Reading a nanobody against an acetyltransferase surface, one swap at a time

How does a small protein hold on to a surface that is greasy in one place and positively charged in the next? That is the problem here. The target site puts leucines, valines and a methionine beside lysines and an arginine, and it also exposes stretches of backbone that can hydrogen-bond. A binder has to bury oily side chains, answer positive charge with negative, and satisfy the polar backbone, all at once.

The target is an acetyltransferase of the GNAT family from Cyanophyceae, and the sequence shown may be one domain of it. Enzymes of this family move an acetyl group from acetyl-CoA to another molecule. The binder is a nanobody. No experiment has checked anything below: the structures and the effects of the swaps are all model predictions.

Target sequence: MQVTLASLEDLDEVSRLFDQYRVFYNQSSDLDAATKFLQERFQNQDSTVLIARDCDRVVGFTQLYPSFSSVSMKRVWILNDLFVDALYRKQGIAKLLMNAAEQSDLF
Starting binder sequence: QVQLVESGGGLVQSGDSLRLSCTASGRTSDFYSMGWYRQAPGKRRELVADIFIDDYIDYADSVKGRFTISRDNTKDTVYLQMNSLKPEDTAVYYCNARTPNGREDYWGKGTQVTVSS

Predicted structure:
Amino acid sequence: MQVTLASLEDLDEVSRLFDQYRVFYNQSSDLDAATKFLQERFQNQDSTVLIARDCDRVVGFTQLYPSFSSVSMKRVWILNDLFVDALYRKQGIAKLLMNAAEQSDLF
Amino acid sequence: QVQLVESGGGLVQSGDSLRLSCTASGRTSDFYSMGWYRQAPGKRRELVADIFIDDYIDYADSVKGRFTISRDNTKDTVYLQMNSLKPEDTAVYYCNARTPNGREDYWGKGTQVTVSS
Repeated sequence: MQVTLASLEDLDEVSRLFDQYRVFYNQSSDLDAATKFLQERFQNQDSTVLIARDCDRVVGFTQLYPSFSSVSMKRVWILNDLFVDALYRKQGIAKLLMNAAEQSDLF
Repeated sequence: QVQLVESGGGLVQSGDSLRLSCTASGRTSDFYSMGWYRQAPGKRRELVADIFIDDYIDYADSVKGRFTISRDNTKDTVYLQMNSLKPEDTAVYYCNARTPNGREDYWGKGTQVTVSS
């Protein structure tokens, strides 16, 4: 199982999980809106998405938004979203995604 | 502000069981993980058990098969069931919670567990 940086090629698969993530947090399912939102993030380069993949299937993602730290006077990344496919829970995928984000210096 | 409150510590005999609980208050988002660490006198704080947002559970090797971590449905309370206690389990047990961004790492005050032979 590998963690990679998502691109527009991953849009449909990430959008599927992002819609499920929103439903988990008590929003209505709206795949078209989820896809449009993520497409804008990729096109504008105003988020970073890491994905966990089991063979050809995207099974988890994390999305980080850019921000700033006034104390350190530096750009920082806020891990805003983390979600694992319900069928792939209990396998350490959230830990894998978090470790990947930390090693990329996005924290 | 997040606060973690432990309960359930005490003095027990070798072979006994004990159940710790930790309740979080004041959180504004889900934790990435909640769990238990312990520190014996003169030793470094070590992981005991951790439960992650995706329900993955990580145990220290020294407690596998004896200790069980669980979490209530609201994810505000984590429990540690400690069976077959040994004198080497004697330590202060600290509840820990972490947010996803890694900037906020919260600790309880700790609860003493003492296991006599």

Residues are counted straight along each chain, not by an antibody numbering scheme. In the starting model, the binder's first loop, CDR1, offers D30, hydrogen-bonded to target Y25, and Y32, resting on target M98. CDR2 does most of the work: F52 lies on K95, D54 bonds with the backbone around K90, I93 and A94, D55 and Y56 cover K90, and D58 forms a salt bridge with K95. CDR3 adds R103, against V76. This is the first current lead.

Trial 1 makes three swaps, F52A in CDR2 with N101S and R103L in CDR3. Can the binder spare these larger side chains?
Prediction: this trio is much less likely to bind, by the model, and the lead stays. Before, F52 covers target K95, R103 lies on V76 and N101 just brushes L79. Afterwards the model gives no placement reliable enough to read contacts from. Losing the ring at 52 may matter, but the three swaps cannot be separated.

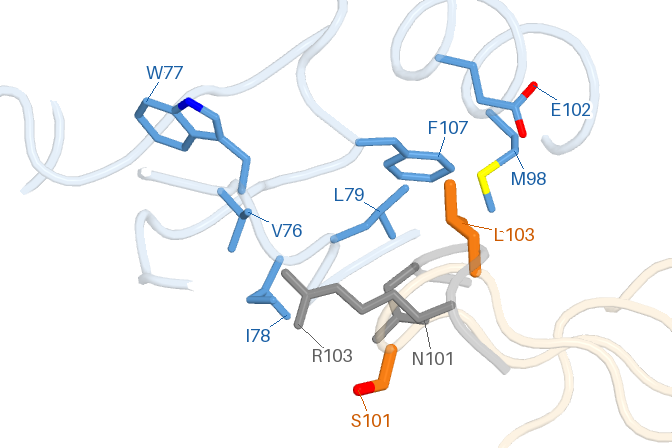
Close-up of R103L and N101S laid onto the earlier design's pose, old side chains gray, new ones orange, and target residues including V76, L79 and M98 blue. These views use one predicted model apiece and draw its polar contacts as dashes; only those that persist from model to model count as bonds in the text.

Trial 2 joins D54N + Y56F in CDR2 with R103T in CDR3. Does it matter if an acid becomes its neutral cousin and a tyrosine loses its hydroxyl?
Prediction: the combination is predicted to diminish binding greatly, so the lead is unchanged. D54 had bonded to the backbone of target K90, I93 and A94, while Y56 covered K90, Q91 and G92. No dependable pose replaces that picture. The lost charge at 54 is one possible reason among three swaps.

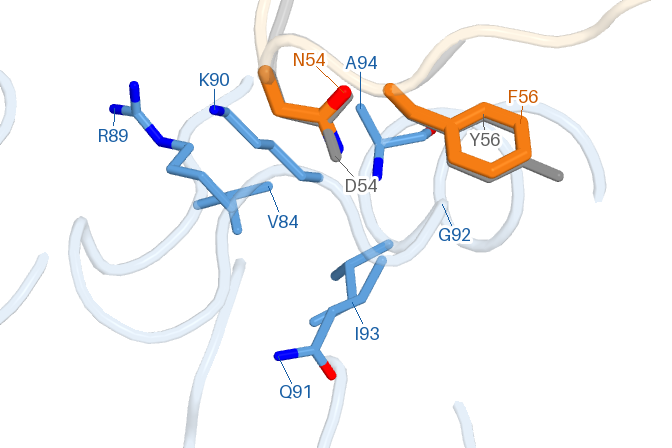
Close-up of D54N and Y56F laid onto the earlier design's pose, with target residues including K90, Q91, I93 and A94.

Trial 3 tests Y56W alone. If one aromatic ring is good in CDR2, is a larger one better?
Prediction: the swap is predicted to diminish binding, and Y56 stays. Curiously, W56 rests on the same target residues as the tyrosine did, K90, Q91 and G92. The listed contacts therefore do not explain the drop.

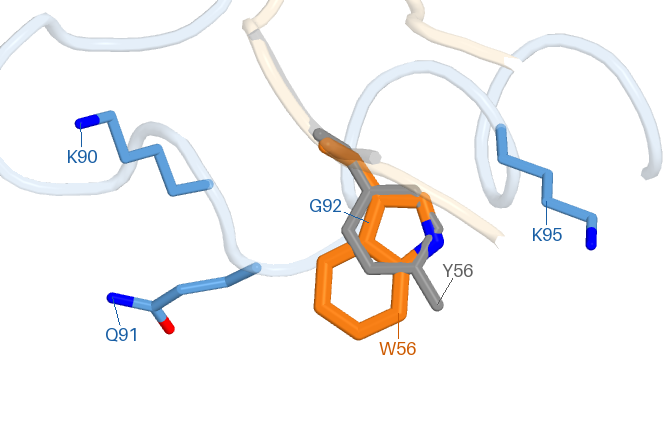
Close-up of Y56W, with target residues K90, Q91, G92 and K95.

Trial 4 brings D30Y in CDR1, D54Q in CDR2 and N101V in CDR3. What happens when two acids go at once?
Prediction: binding is far less likely, by the model, and nothing is carried forward. D30 had a hydrogen bond to target Y25, and D54 had its set of backbone bonds; the variant has no trustworthy pose to show what survives. Removing negative charge near K90 may hurt, though the blame remains shared.

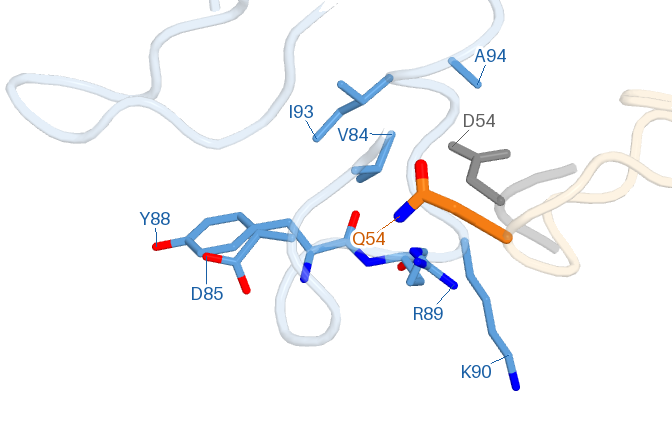
Close-up of D54Q laid onto the earlier design's pose, with target residues including V84, K90, I93 and A94.

Trial 5 combines F52Q + D54Y in CDR2 with P100L in CDR3. Could a polar chain at 52 and a ring at 54 trade roles?
Prediction: the trio is predicted to diminish binding by a wide margin, and the lead holds. F52 had covered target K95, D54 had gripped the backbone, and P100 had only grazed L79 and M98. The new arrangement cannot be modelled with confidence. Tyrosine is bulkier than aspartate and carries no charge, which may suit position 54 poorly.

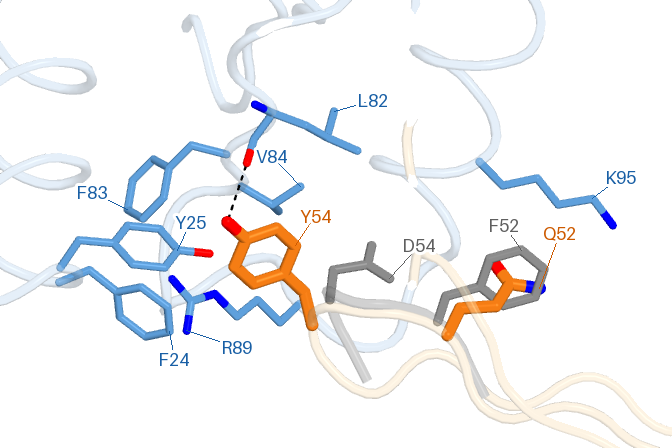
Close-up of D54Y and F52Q, with target residues including Y25, V84, R89 and K95.

Trial 6 pairs T28S in CDR1 with I53F in CDR2. Is more oily surface at 53 enough to help?
Prediction: the pair is less likely to bind, by the model, and the lead remains. F53 does gain ground, lying against target L82, F83, V84 and A94 where I53 made only light contact. Residue 28 has no steady contact either way. But D30 loses its hydrogen bond to Y25, and that polar loss may outweigh the new packing.

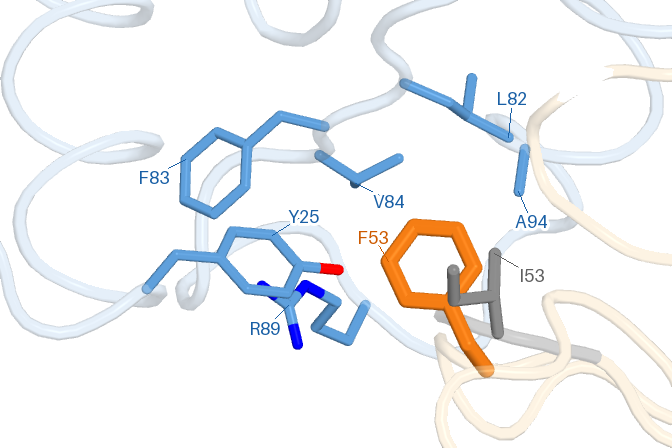
Close-up of I53F, with target residues including Y25, L82, F83, V84 and A94.

Trial 7 changes three CDR2 residues, D55N + Y56W + D58N. How much do the negative charges count?
Prediction: this set is predicted to diminish binding severely, and none of it is kept. D55 had sat on target K90, and D58 had held K95 in a salt bridge; now no pose is reliable. Asparagine is neutral, so weaker attraction to the two lysines is a fair inference, with Y56W as a further suspect.

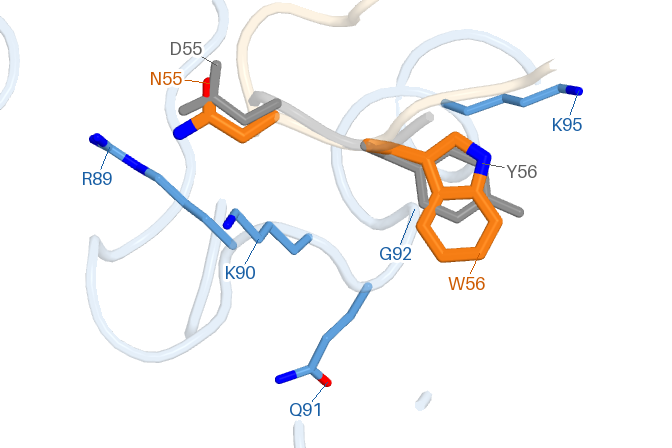
Close-up of Y56W and D55N, with target residues including K90, Q91, G92 and K95.

Trial 8 makes one swap, D54E. The charge stays and the side chain grows by one carbon. Is that close enough?
Prediction: no, the swap makes binding much less likely, by the model, and D54 stays. The aspartate's bonds to the target backbone at K90, I93 and A94 give way to a pose too uncertain to interpret. Since only length has changed, the space here probably suits the shorter acid.

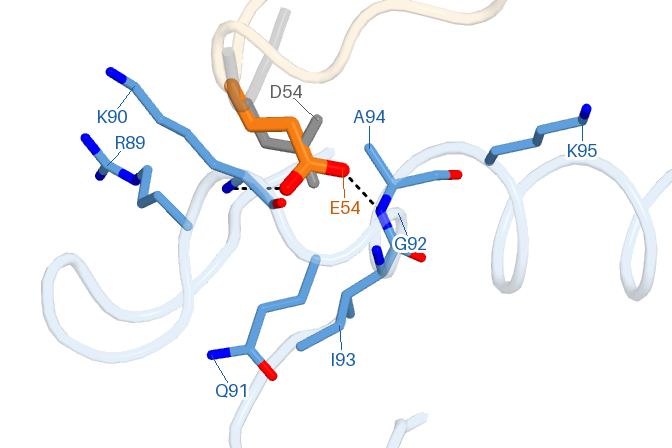
Close-up of D54E, with target residues including K90, I93, A94 and K95.

Trial 9 moves to Y32L in CDR1 with P100N + N101D in CDR3. Can a smaller oily residue and two polar ones improve the far side of the site?
Prediction: together they are predicted to boost binding strongly, and all three swaps enter the current lead. L32 touches target L79 and L82 as well as M98, where Y32 had M98 alone. N100 packs on L79 and its side chain bonds to the backbone of N80, while D101 has no steady contact. An oily side chain meeting oily neighbours is a sensible reason, but the credit is shared.

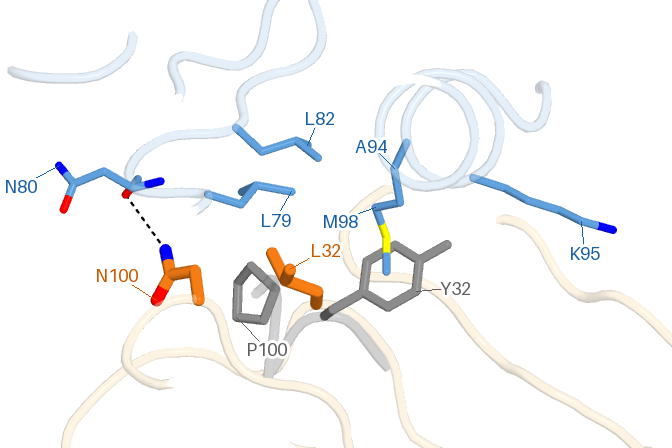
Close-up of Y32L and P100N, with target residues including L79, N80, L82 and M98.

Trial 10 tries D58E in CDR2 with N100F in CDR3. Would a longer acid and a large ring reach further?
Prediction: the pair is predicted to diminish binding, so D58 and N100 stay. E58 keeps the salt bridge with target K95 and also packs on it. F100 covers L79, D81 and L82 but gives up the bond to the backbone of N80. The bulky ring may fit poorly at 100, although the swap at 58 could contribute.

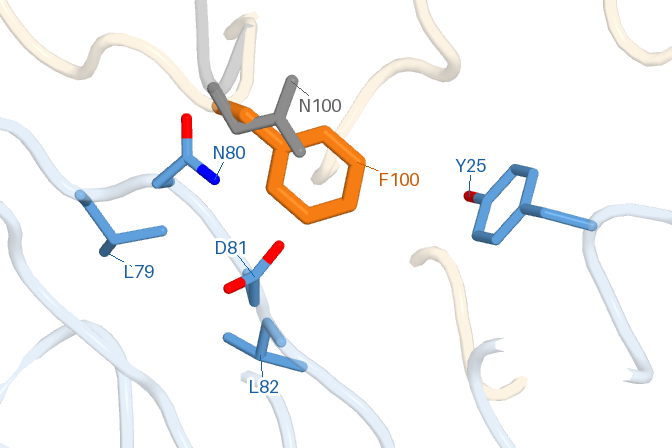
Close-up of N100F, with target residues including L79, N80, D81 and L82.

Trial 11 sets I53W in CDR2 beside N100Q in CDR3. Can the largest aromatic residue succeed at 53?
Prediction: this pair is more likely to bind, by the model, and both swaps join the lead. W53 packs on target F24, L82, F83, V84 and R89 and hydrogen-bonds to Y25, whereas I53 only grazed the surface. Q100 touches its neighbours more lightly than N100 did. The contacts point to tryptophan's broad, partly polar side chain, but the trial does not isolate it.

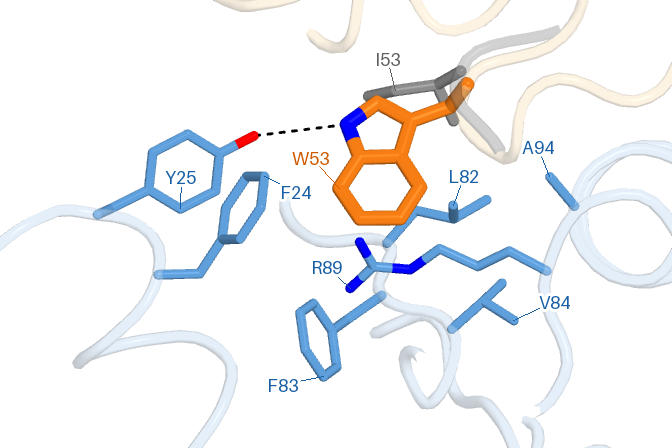
Close-up of I53W, with target residues including F24, Y25, L82, F83 and V84.

Trial 12 trims three side chains, D30S in CDR1 and F52S + D58A in CDR2. Can smaller residues do the same jobs?
Prediction: the trio is predicted to diminish binding greatly, and the lead is untouched. S30 keeps the hydrogen bond to target Y25, but S52 and A58 hardly reach K95. Binder D50 picks up a salt bridge with K95, while R98 comes off M98. The lost bulk at 52 is a likely contributor, not a proven one.

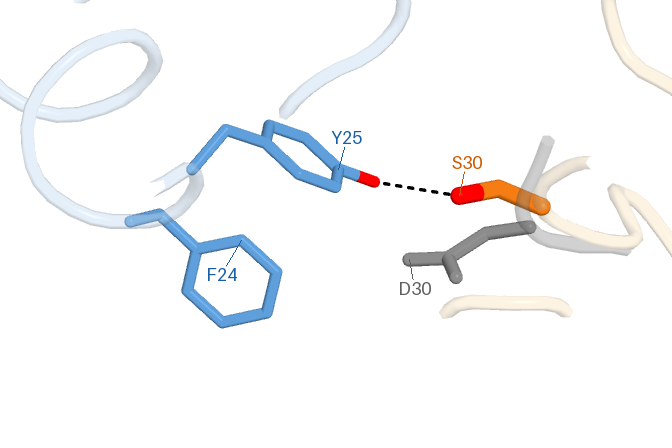
Close-up of D30S, with target residues F24 and Y25.

Trial 13 makes D30N in CDR1 and D58R in CDR2. What if the residue facing a lysine becomes positive itself?
Prediction: binding becomes far less likely, by the model, and both aspartates stay. D58 had paired with target K95, and D30 had packed on and bonded to Y25; the variant yields no pose firm enough to compare. Like charges repel, so R58 opposite K95 is a natural suspect, with D30N unresolved.

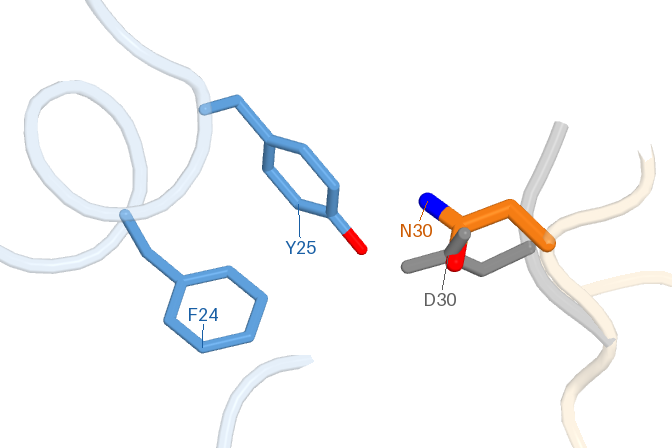
Close-up of D30N laid onto the earlier design's pose, with target residues F24 and Y25.

Trial 14 exchanges L32F in CDR1, F52I in CDR2 and R103K in CDR3. Are these like-for-like replacements harmless?
Prediction: no, the set is predicted to diminish binding by a large amount, and none is adopted. L32 had nestled against target L79, L82 and M98, and F52 against K95 and M98. The model cannot settle on a new pose. Shape may matter as much as oiliness here, but no single swap can be blamed.

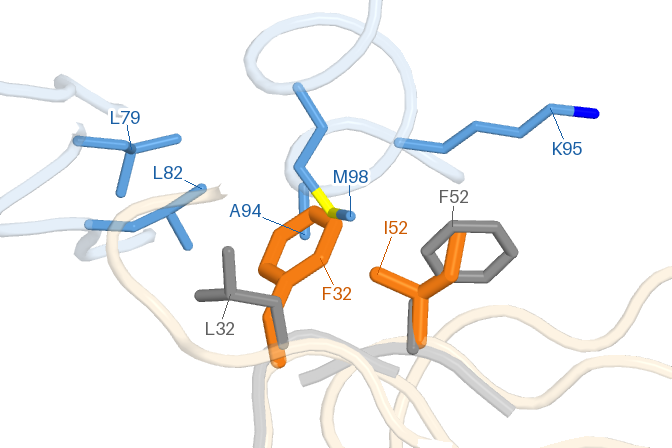
Close-up of L32F and F52I laid onto the earlier design's pose, with target residues including L79, L82, K95 and M98.

Trial 15 tests Q100F alone in CDR3. Does a greasy ring beat a flexible polar chain beside leucines?
Prediction: the swap makes binding much less likely, by the model, and Q100 remains. F100 does pack on target L79 and L82, which Q100 only skimmed, yet binder R98 loses its contact with M98. A rigid, bulky ring may disturb its surroundings.

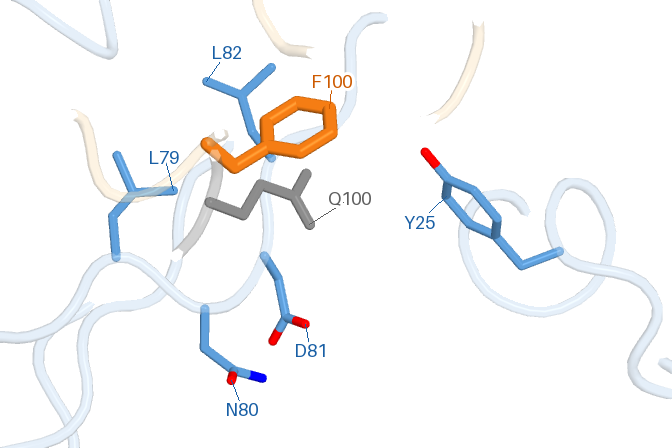
Close-up of Q100F, with target residues including Y25, L79, N80 and L82.

Trial 16 pairs Y56I in CDR2 with Q100W in CDR3. Can the aromatic ring move from one loop to the other?
Prediction: the exchange is predicted to diminish binding heavily, and the lead is kept. Y56 had covered target K90, Q91 and G92; the variant's pose is too doubtful to say what replaces that. Excess bulk at 100 is again plausible, but losing the ring at 56 may be just as important.

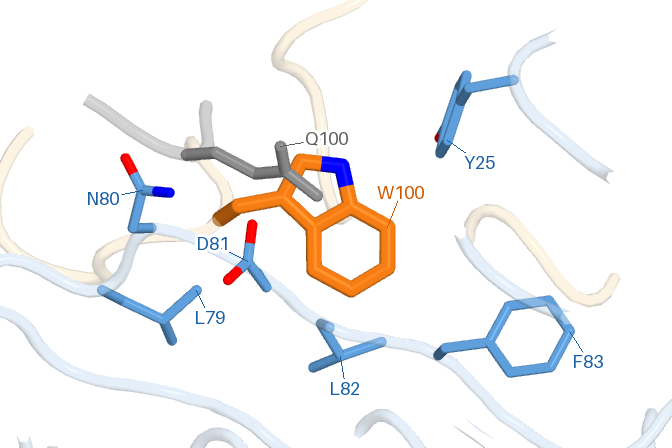
Close-up of Q100W laid onto the earlier design's pose, with target residues including Y25, L79, N80 and L82.

Trial 17 makes D101G in CDR3. What can a residue gain by giving up its side chain?
Prediction: the swap is predicted to boost binding, and G101 enters the lead. D101 had only lightly touched target I78 and L79; the backbone of G101 now hydrogen-bonds with the backbone of L79. With no side chain in the way, the two chains may approach more easily.

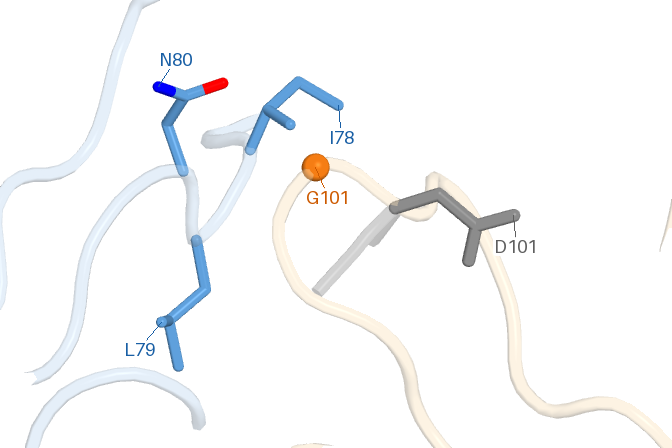
Close-up of D101G, with target residues I78, L79 and N80.

The best design overall is therefore the start with Y32L, I53W, P100Q and N101G, predicted to bind far better than the start itself.
Final binder sequence: QVQLVESGGGLVQSGDSLRLSCTASGRTSDFLSMGWYRQAPGKRRELVADIFWDDYIDYADSVKGRFTISRDNTKDTVYLQMNSLKPEDTAVYYCNARTQGGREDYWGKGTQVTVSS

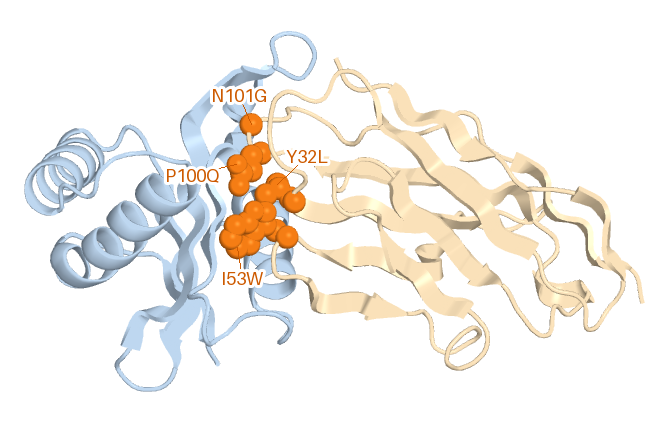
The whole final complex, target pale blue and binder pale orange, with the side chains that differ from the start shown as orange spheres.

So what does this target want from a binder? The predictions favor CDR2 as the anchor. Position 54 needs aspartate: asparagine, glutamine, tyrosine and glutamate all fare much worse, and glutamate does so on its own. Position 58 favors a negative charge facing target K95, and aspartate is the safest choice, though every swap there had company. Keep D55 near K90 with the same caution. Position 56 favors tyrosine over tryptophan, while position 52 seems to want its phenylalanine, since alanine, glutamine, serine and isoleucine all appear in losing sets.

Around the oily patch, the predictions favor tryptophan at 53, which also reaches Y25, and leucine at 32 against L79, L82 and M98; both arrived with other swaps. D30 is best kept for its bond to Y25. In CDR3, position 100 favors a flexible polar side chain: in the final model Q100 bonds to Y25 and to the backbone of L82. Avoid a large ring there, as phenylalanine alone shows. Glycine suits 101, where the backbone does the bonding. R103 is best left alone, since leucine, threonine and lysine appear only in losing sets. The broader lesson is that extra packing does not guarantee a better prediction; it has to come without disturbing the polar contacts nearby.